# Designing a minibinder against molybdenum cofactor biosynthesis protein MoaE

The target is MoaE from a Vulcanimicrobiota bacterium: MNSVLELVDIVYEPIDPGRLEATRRPCDGAAVTFFGRVRGYADDARSIAALSYESYEPMARAELGAIAREARERYGDVNVAIVHRVGDVLPGEISVGIVVSAAHRAAAFDACRYAIEEVKRRAPIWKKERYADGASAWKENSAP

The starting binder: GIKELDKEAVSLYVKIRDLKKEKNPDKKELSRLKKEAAKVLFKIFKIGGKMDIYRLFVRHIFKD

Predicted structure:
Amino acid sequence: MNSVLELVDIVYEPIDPGRLEATRRPCDGAAVTFFGRVRGYADDARSIAALSYESYEPMARAELGAIAREARERYGDVNVAIVHRVGDVLPGEISVGIVVSAAHRAAAFDACRYAIEEVKRRAPIWKKERYADGASAWKENSAP
Amino acid sequence: GIKELDKEAVSLYVKIRDLKKEKNPDKKELSRLKKEAAKVLFKIFKIGGKMDIYRLFVRHIFKD
Repeated sequence: MNSVLELVDIVYEPIDPGRLEATRRPCDGAAVTFFGRVRGYADDARSIAALSYESYEPMARAELGAIAREARERYGDVNVAIVHRVGDVLPGEISVGIVVSAAHRAAAFDACRYAIEEVKRRAPIWKKERYADGASAWKENSAP
Repeated sequence: GIKELDKEAVSLYVKIRDLKKEKNPDKKELSRLKKEAAKVLFKIFKIGGKMDIYRLFVRHIFKD
């Protein structure tokens, strides 16, 4: 009987990698971790001062939960943890963390890739890039 | 109250997602649900003082 240790959350504080890692089960021989971190420079080379993430938490949590359940339906006995930070996130800090654990590595990799791609495509979480020169720009969700 | 609006918004969002998964979704029902979700989100974001991002959420809801 599999125990579900699903963790989906929207947080304002820095993401603790240990919280995500703690979801591993004794039966899990593999884990795959994805961290999205705020870059120091935008694609156009402007220096980033911070990213401001905005969301509507009840809707975002529902979507993260759906993604985690889909990963389990598609890839079998995997345990999925997804935490997204909102508010102001500084360069180098984690904005989204995903840990997928499973008995073996293939399912862990596949489910983790599925999870991050679906978060980027579906989650109602938006970021405003704030630059060192005082300018800012909203970045819309994009296709994978 | 806000708690009831949150439940309504999530319920509408889930219905929209489920309907989109069908092979031949009822386009009129999908449009109705999206419009209703936009109305509920307007109330929520007005109460919460987040009208500056309301347009982003409406675009999200109406996106295919």

All structures and binding changes here are computed predictions, with nothing measured in the lab.

## Step 1

What do Tyr13 to Leu and Arg17 to Lys do in the binder's first helix? Together they are predicted to destabilize the complex. Lys17 keeps the salt bridge to target Glu63, but Leu13 touches only target Met59, losing tyrosine's packing and hydrogen bond with Glu63. That loss is a plausible cause, though the mutations are not separated. The starting design remains the incumbent, the best so far.

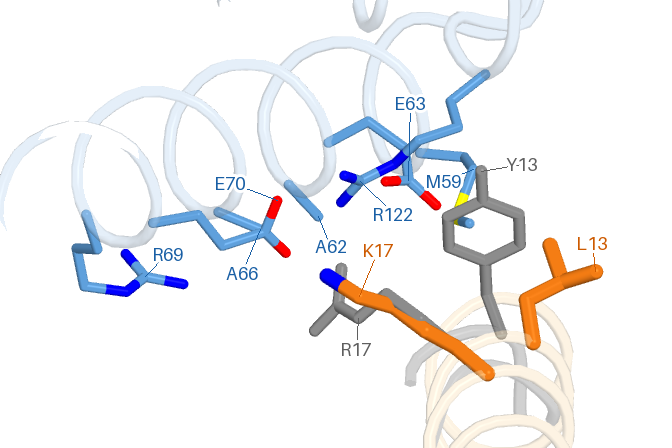
Tyr13 to Leu and Arg17 to Lys near target Met59, Glu63 and Arg122, with old side chains gray, new ones orange and target residues blue. Only one of the repeated predictions is pictured each time, with dashes for its possible hydrogen bonds; the text follows the consensus of the predictions, so the two can differ.

## Step 2

How does the binder fare with Val10 to Met and Leu56 to Val? The prediction is a less stable complex. Met10 adds target Met59 to its Pro58 contact, but the shorter Val56 holds only Trp126 and lets go of Trp138. Binder Arg17 also loses its salt bridge. Either mutation could be responsible, and neither is kept.

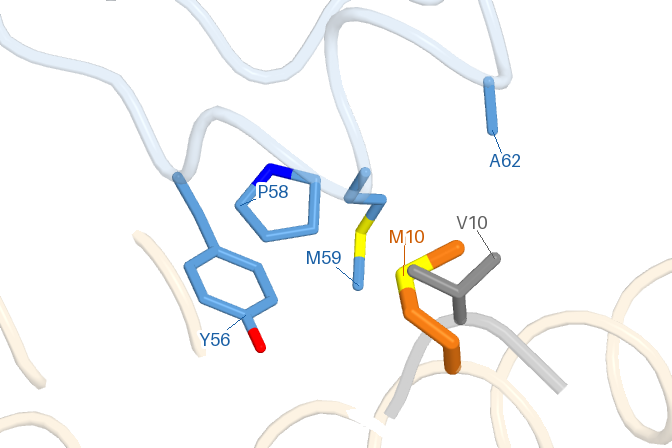
Val10 to Met beside target Pro58 and Met59.

## Step 3

What about binder Tyr13 to Val alone? This is predicted to destabilize the complex. Valine still packs on target Met59 but has neither the reach nor the hydroxyl to engage Glu63. Tyrosine probably suits this spot because it serves a nonpolar and a charged neighbor at once.

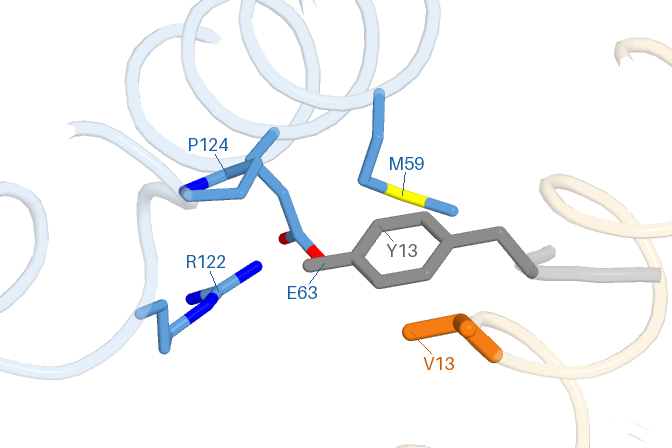
Tyr13 to Val near target Met59 and Glu63.

## Step 4

What follows from binder Arg17 to Trp? A large destabilization is predicted. Arginine pairs with target Glu63 while lying near the like charges of Arg69 and Arg122. With tryptophan, the binder cannot be placed reliably, so there are no new contacts to interpret; the rigid rings may be too bulky.

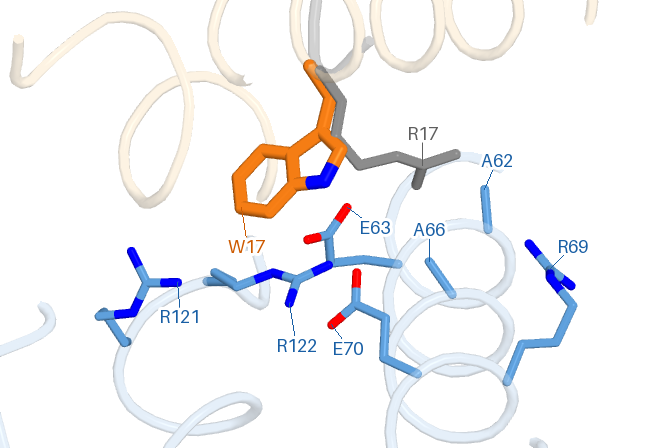
Arg17 to Trp, overlaid on the incumbent's pose, near target Glu63, Arg69 and Arg122.

## Step 5

What is the effect of Arg59 to Asp in the binder's third helix? Predicted stability is essentially unchanged. The salt bridge to target Glu140 disappears, and aspartate finds no lasting partner. That bridge apparently contributes little, as is common for charge pairs exposed to water. The incumbent keeps Arg59.

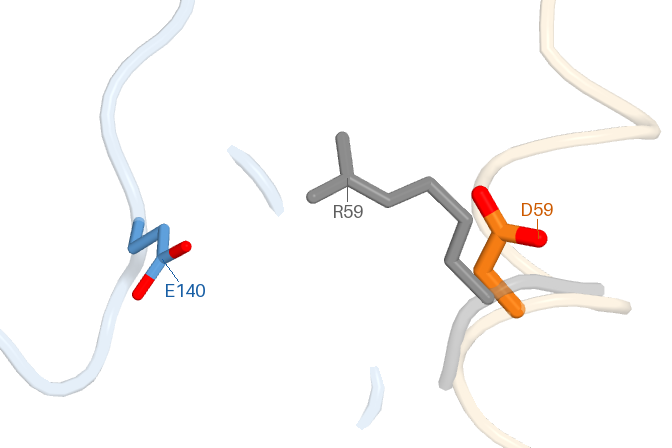
Arg59 to Asp beside target Glu140.

## Step 6

How do binder Val10 to Arg and Tyr13 to Trp behave together? They are predicted to destabilize the complex greatly. Val10 normally rests on target Pro58, and Tyr13 on Met59 and Glu63, but the variant has no dependable bound position. Charge against proline or an oversized ring could each be the cause.

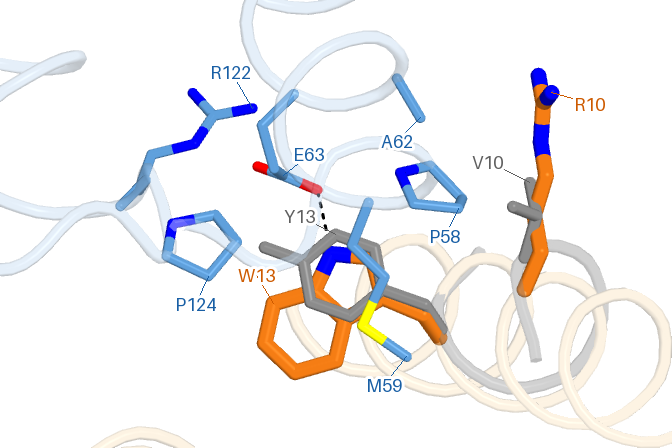
Val10 to Arg and Tyr13 to Trp near target Pro58, Met59 and Glu63.

## Step 7

What does Ile44 to Arg do in the binder's second helix? It is predicted to destabilize the complex. Isoleucine packs against target Tyr56, whereas arginine only grazes it. A compact nonpolar side chain seems to cover this ring better than a long, charged one.

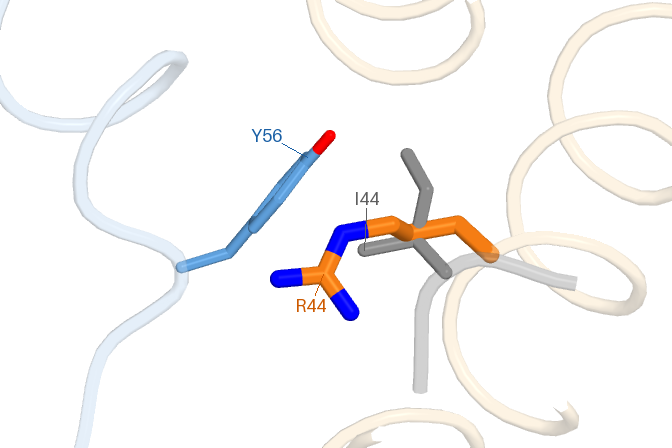
Ile44 to Arg beside target Tyr56.

## Step 8

What happens with Asp6 to Ala in the binder's first helix? The complex is predicted to become far less stable. Aspartate hydrogen-bonds to target Tyr56 and packs on both Tyr56 and Pro58. Alanine's methyl cannot make that bond, and the binder's placement becomes uncertain, suggesting that Asp6 is an anchor.

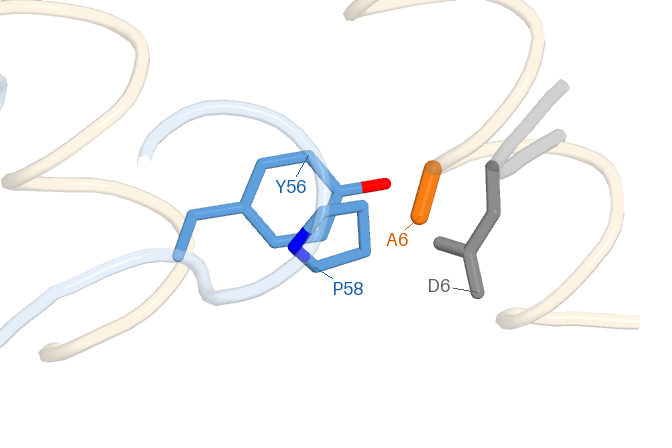
Asp6 to Ala, overlaid on the incumbent's pose, near target Tyr56 and Pro58.

## Step 9

And binder Asp6 to Asn? This too is predicted to destabilize the complex severely, again leaving no trustworthy pose. Asparagine is nearly the same size and can form hydrogen bonds, so shape and polarity seem insufficient. The charged carboxylate, a stronger acceptor, is probably what target Tyr56 needs.

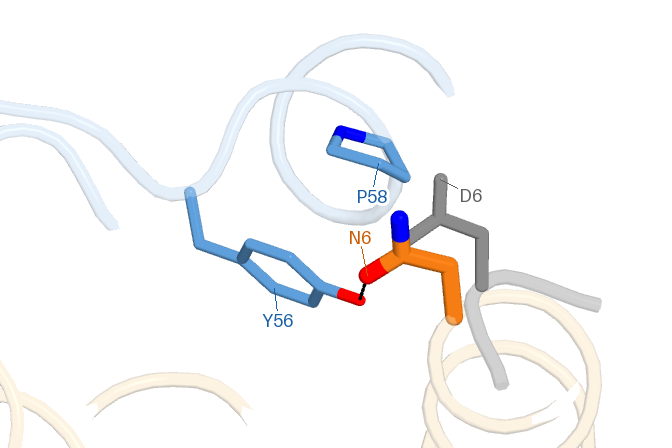
Asp6 to Asn near target Tyr56 and Pro58.

## Step 10

What comes of Lys50 to Tyr in a binder loop, with Ile53 to Met in the third helix? The pair is predicted to destabilize the complex. Tyr50 gives up the salt bridge to target Glu54 and gains nothing steady. Met53 still touches Glu54, trading Trp138 for Ser55 and Trp126. The lost bridge may matter, but its share is unknown.

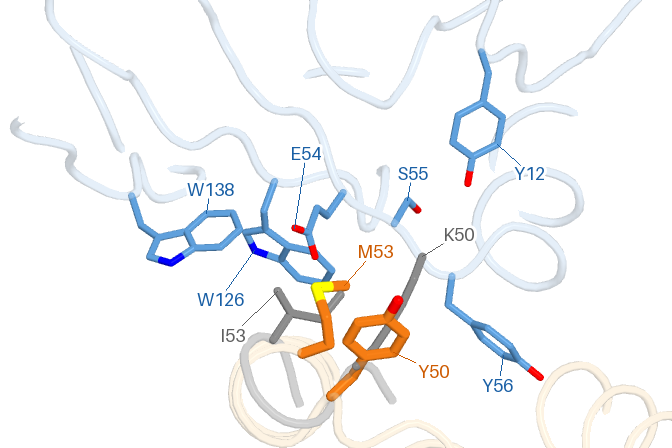
Lys50 to Tyr and Ile53 to Met near target Glu54, Ser55, Trp126 and Trp138.

## Step 11

How does Phe45 to Leu play out in the binder's second helix? The prediction is a sharply destabilized complex. Phenylalanine packs on target Tyr56, and with leucine no convincing docking emerges. Being nonpolar is apparently not enough here: the ring may be needed against tyrosine, or to support the binder's own fold.

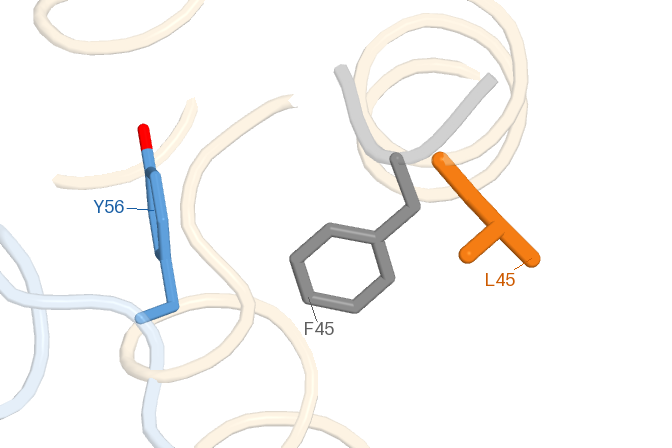
Phe45 to Leu, overlaid on the incumbent's pose, beside target Tyr56.

## Step 12

What does binder Arg17 to Met do? It is predicted to stabilize the complex, and this design becomes the incumbent. Methionine gives up the salt bridge to target Glu63 and packs on Ala62 and Glu63. It also removes a positive charge near target Arg69 and Arg122. Tryptophan is neutral too, so the gain likely depends on a slim, flexible fit as well as relief from repulsion.

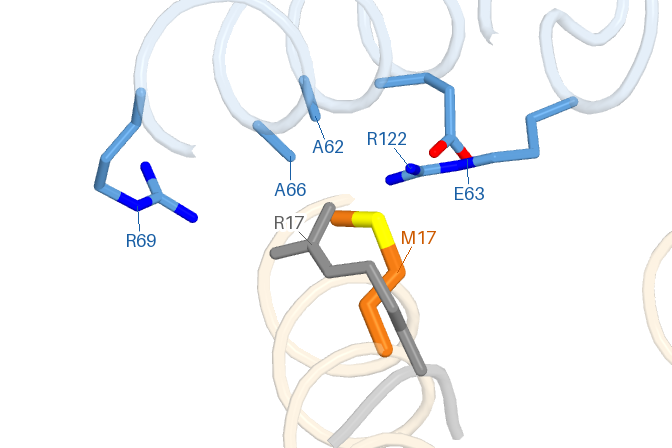
Arg17 to Met among target Ala62, Glu63, Arg69 and Arg122.

## Step 13

How do Arg59 to Lys and His60 to Ser affect the binder's third helix and its fit? A major destabilization of the complex is predicted. Lys59 preserves the bridge to target Glu140. Ser60, however, loses histidine's hydrogen bond to the Arg122 backbone and its packing on Pro124 and Trp126, and the binder shifts. Given step 5, position 60 is the likelier cause.

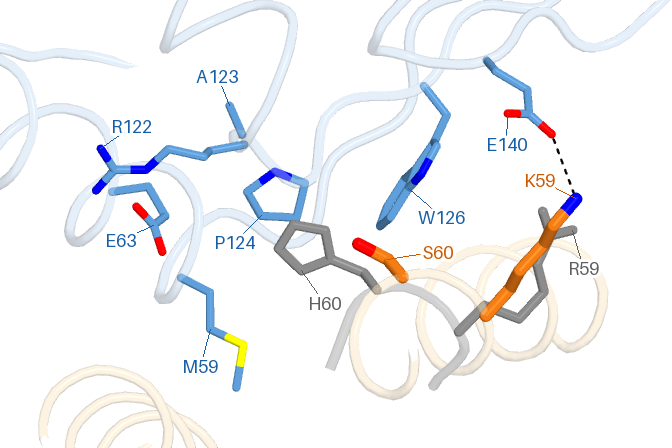
Arg59 to Lys and His60 to Ser near target Arg122, Pro124, Trp126 and Glu140.

## Step 14

What about binder His60 to Asn alone? It is predicted to destabilize the complex greatly. Asparagine merely brushes target Trp126 and misses the backbone hydrogen bond, while binder Ile61 loses target Met59. This isolates His60 as important, probably because its ring combines a flat packing surface with a well-placed polar nitrogen.

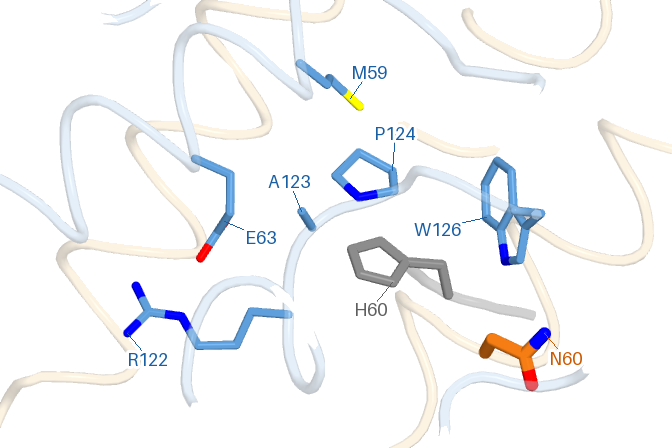
His60 to Asn near target Arg122, Pro124 and Trp126.

## Step 15

What results from Phe57 to Leu in the binder's third helix? The complex is predicted to be more stable, making this the new incumbent. Leucine keeps target Tyr56, Met59 and Trp126 but no longer reaches Ser55 or Pro124. The contacts alone do not explain the gain; a smaller side chain may let the helix sit more comfortably.

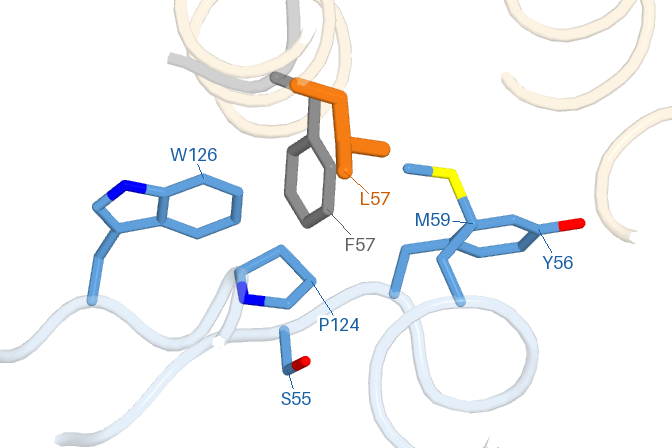
Phe57 to Leu among target Ser55, Tyr56, Met59, Pro124 and Trp126.

## Step 16

And binder Leu57 to Trp? Here a large destabilization is predicted. Tryptophan adds target Pro124 to leucine's contacts, but binder His60 loses its backbone hydrogen bond, Ile61 loses target Met59, and Asp6 loses target Pro58. The bulky ring seems to gain one contact by dislodging others.

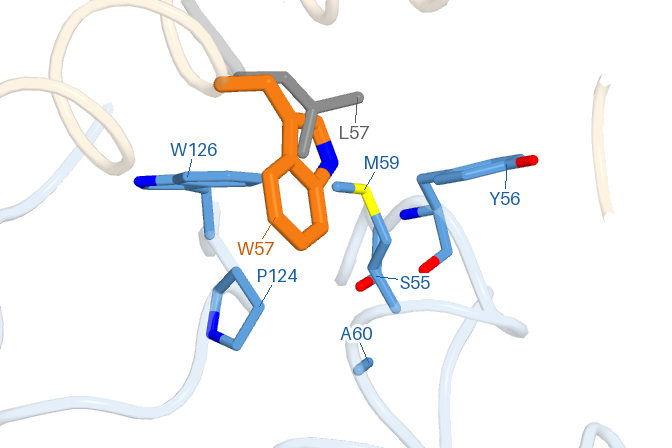
Leu57 to Trp among target Tyr56, Met59, Pro124 and Trp126.

## Step 17

How does the incumbent respond to Lys21 to Phe in its first helix, plus Leu57 to Ile? These mutations are predicted to destabilize the complex. Phe21 exchanges a salt bridge with target Glu70 for packing on Arg122, while Ile57 touches the same residues as leucine. The missing bridge could be responsible, but so could isoleucine's different branching.

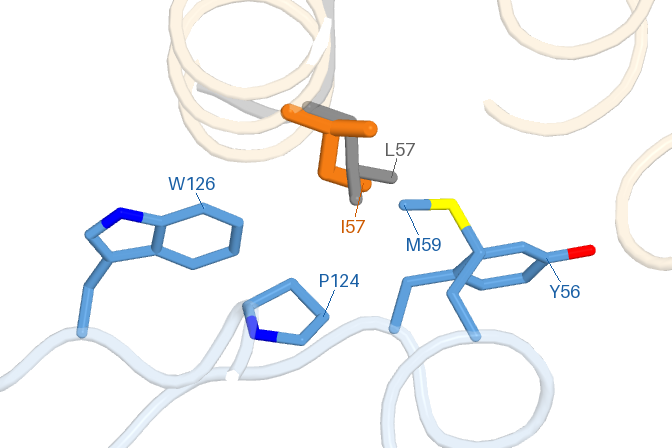
Leu57 to Ile among target Tyr56, Met59 and Trp126.

## Step 18

What happens with binder Tyr13 to Leu and Phe45 to Arg? Predicted stability falls steeply, and the binder's position is unresolved. The pair removes both the hydrogen bond to target Glu63 and the ring against target Tyr56. Each position has already proved sensitive alone, so both may contribute.

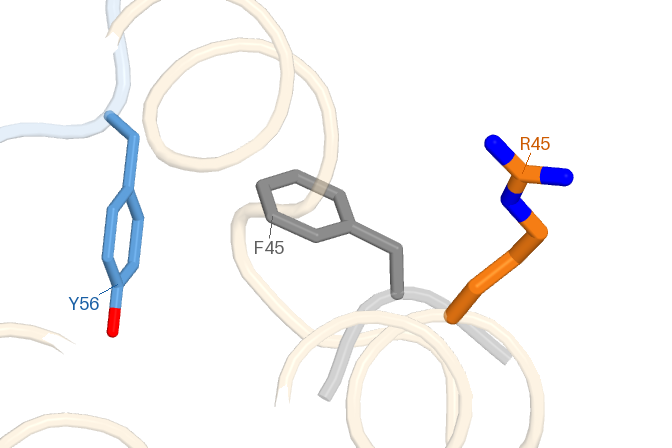
Phe45 to Arg, overlaid on the incumbent's pose, beside target Tyr56.

## Step 19

What do Ile53 to Leu and Leu56 to Lys do in the binder's third helix? Together they are predicted to stabilize the complex, and both are kept. In the incumbent, Ile53 touches only target Glu54, and Leu56 only Trp126. Leu53 adds Ser55 and Trp126, while Lys56 lies against Trp126 and Trp138 and forms a salt bridge with Glu54. Lysine's carbon chain and charged tip suit aromatic rings beside an acid, though neither mutation can be credited alone.

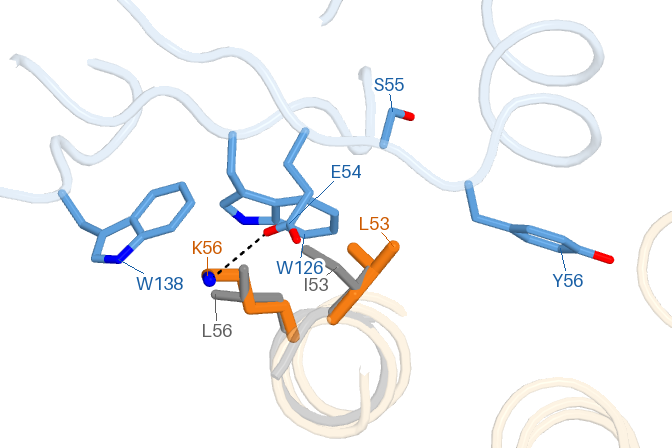
Ile53 to Leu and Leu56 to Lys near target Glu54, Ser55, Trp126 and Trp138.

## The final design

The best design carries Arg17 to Met, Ile53 to Leu, Leu56 to Lys and Phe57 to Leu. It is predicted to form a far more stable complex than the starting binder, with a confidently modelled interface.

Its sequence: GIKELDKEAVSLYVKIMDLKKEKNPDKKELSRLKKEAAKVLFKIFKIGGKMDLYRKLVRHIFKD

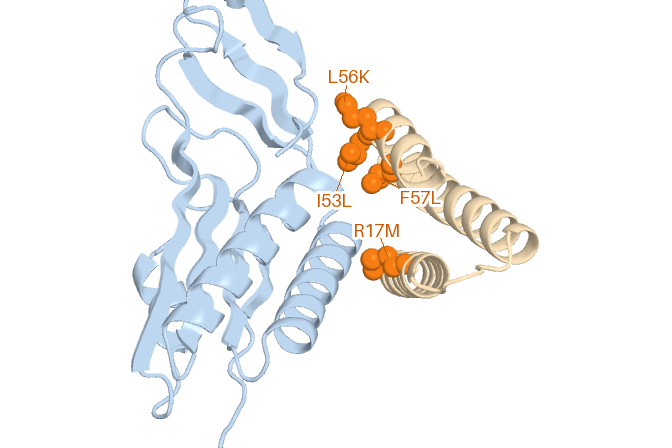
The final complex, with the target pale blue, the binder pale orange and side chains that differ from the start as orange spheres.

## What this target wants from a binder

The predictions favor enclosing target Tyr56 with a carboxylate at binder position 6, an aromatic ring at 45 and nonpolar side chains at 44 and 57. Leucine does best at 57, where extra bulk appears to disturb other contacts.

Along the target helix, they favor Tyr13 spanning Met59 and Glu63, and a flexible, neutral Met17 against Ala62, Glu63 and Ala66. Binder Val10 on target Pro58 and binder Lys21 paired with target Glu70 persist, though neither is tested alone.

Around target Trp126, the favored binder residues are His60 and the pair Leu53 and Lys56, which also engages target Glu54. The salt bridge from binder position 59 looks dispensable.

The predictions argue against tryptophan at binder positions 17 and 57, arginine at 44, and smaller residues at 13 or 60. Even the conservative-looking Asp6 to Asn and Phe45 to Leu are best avoided.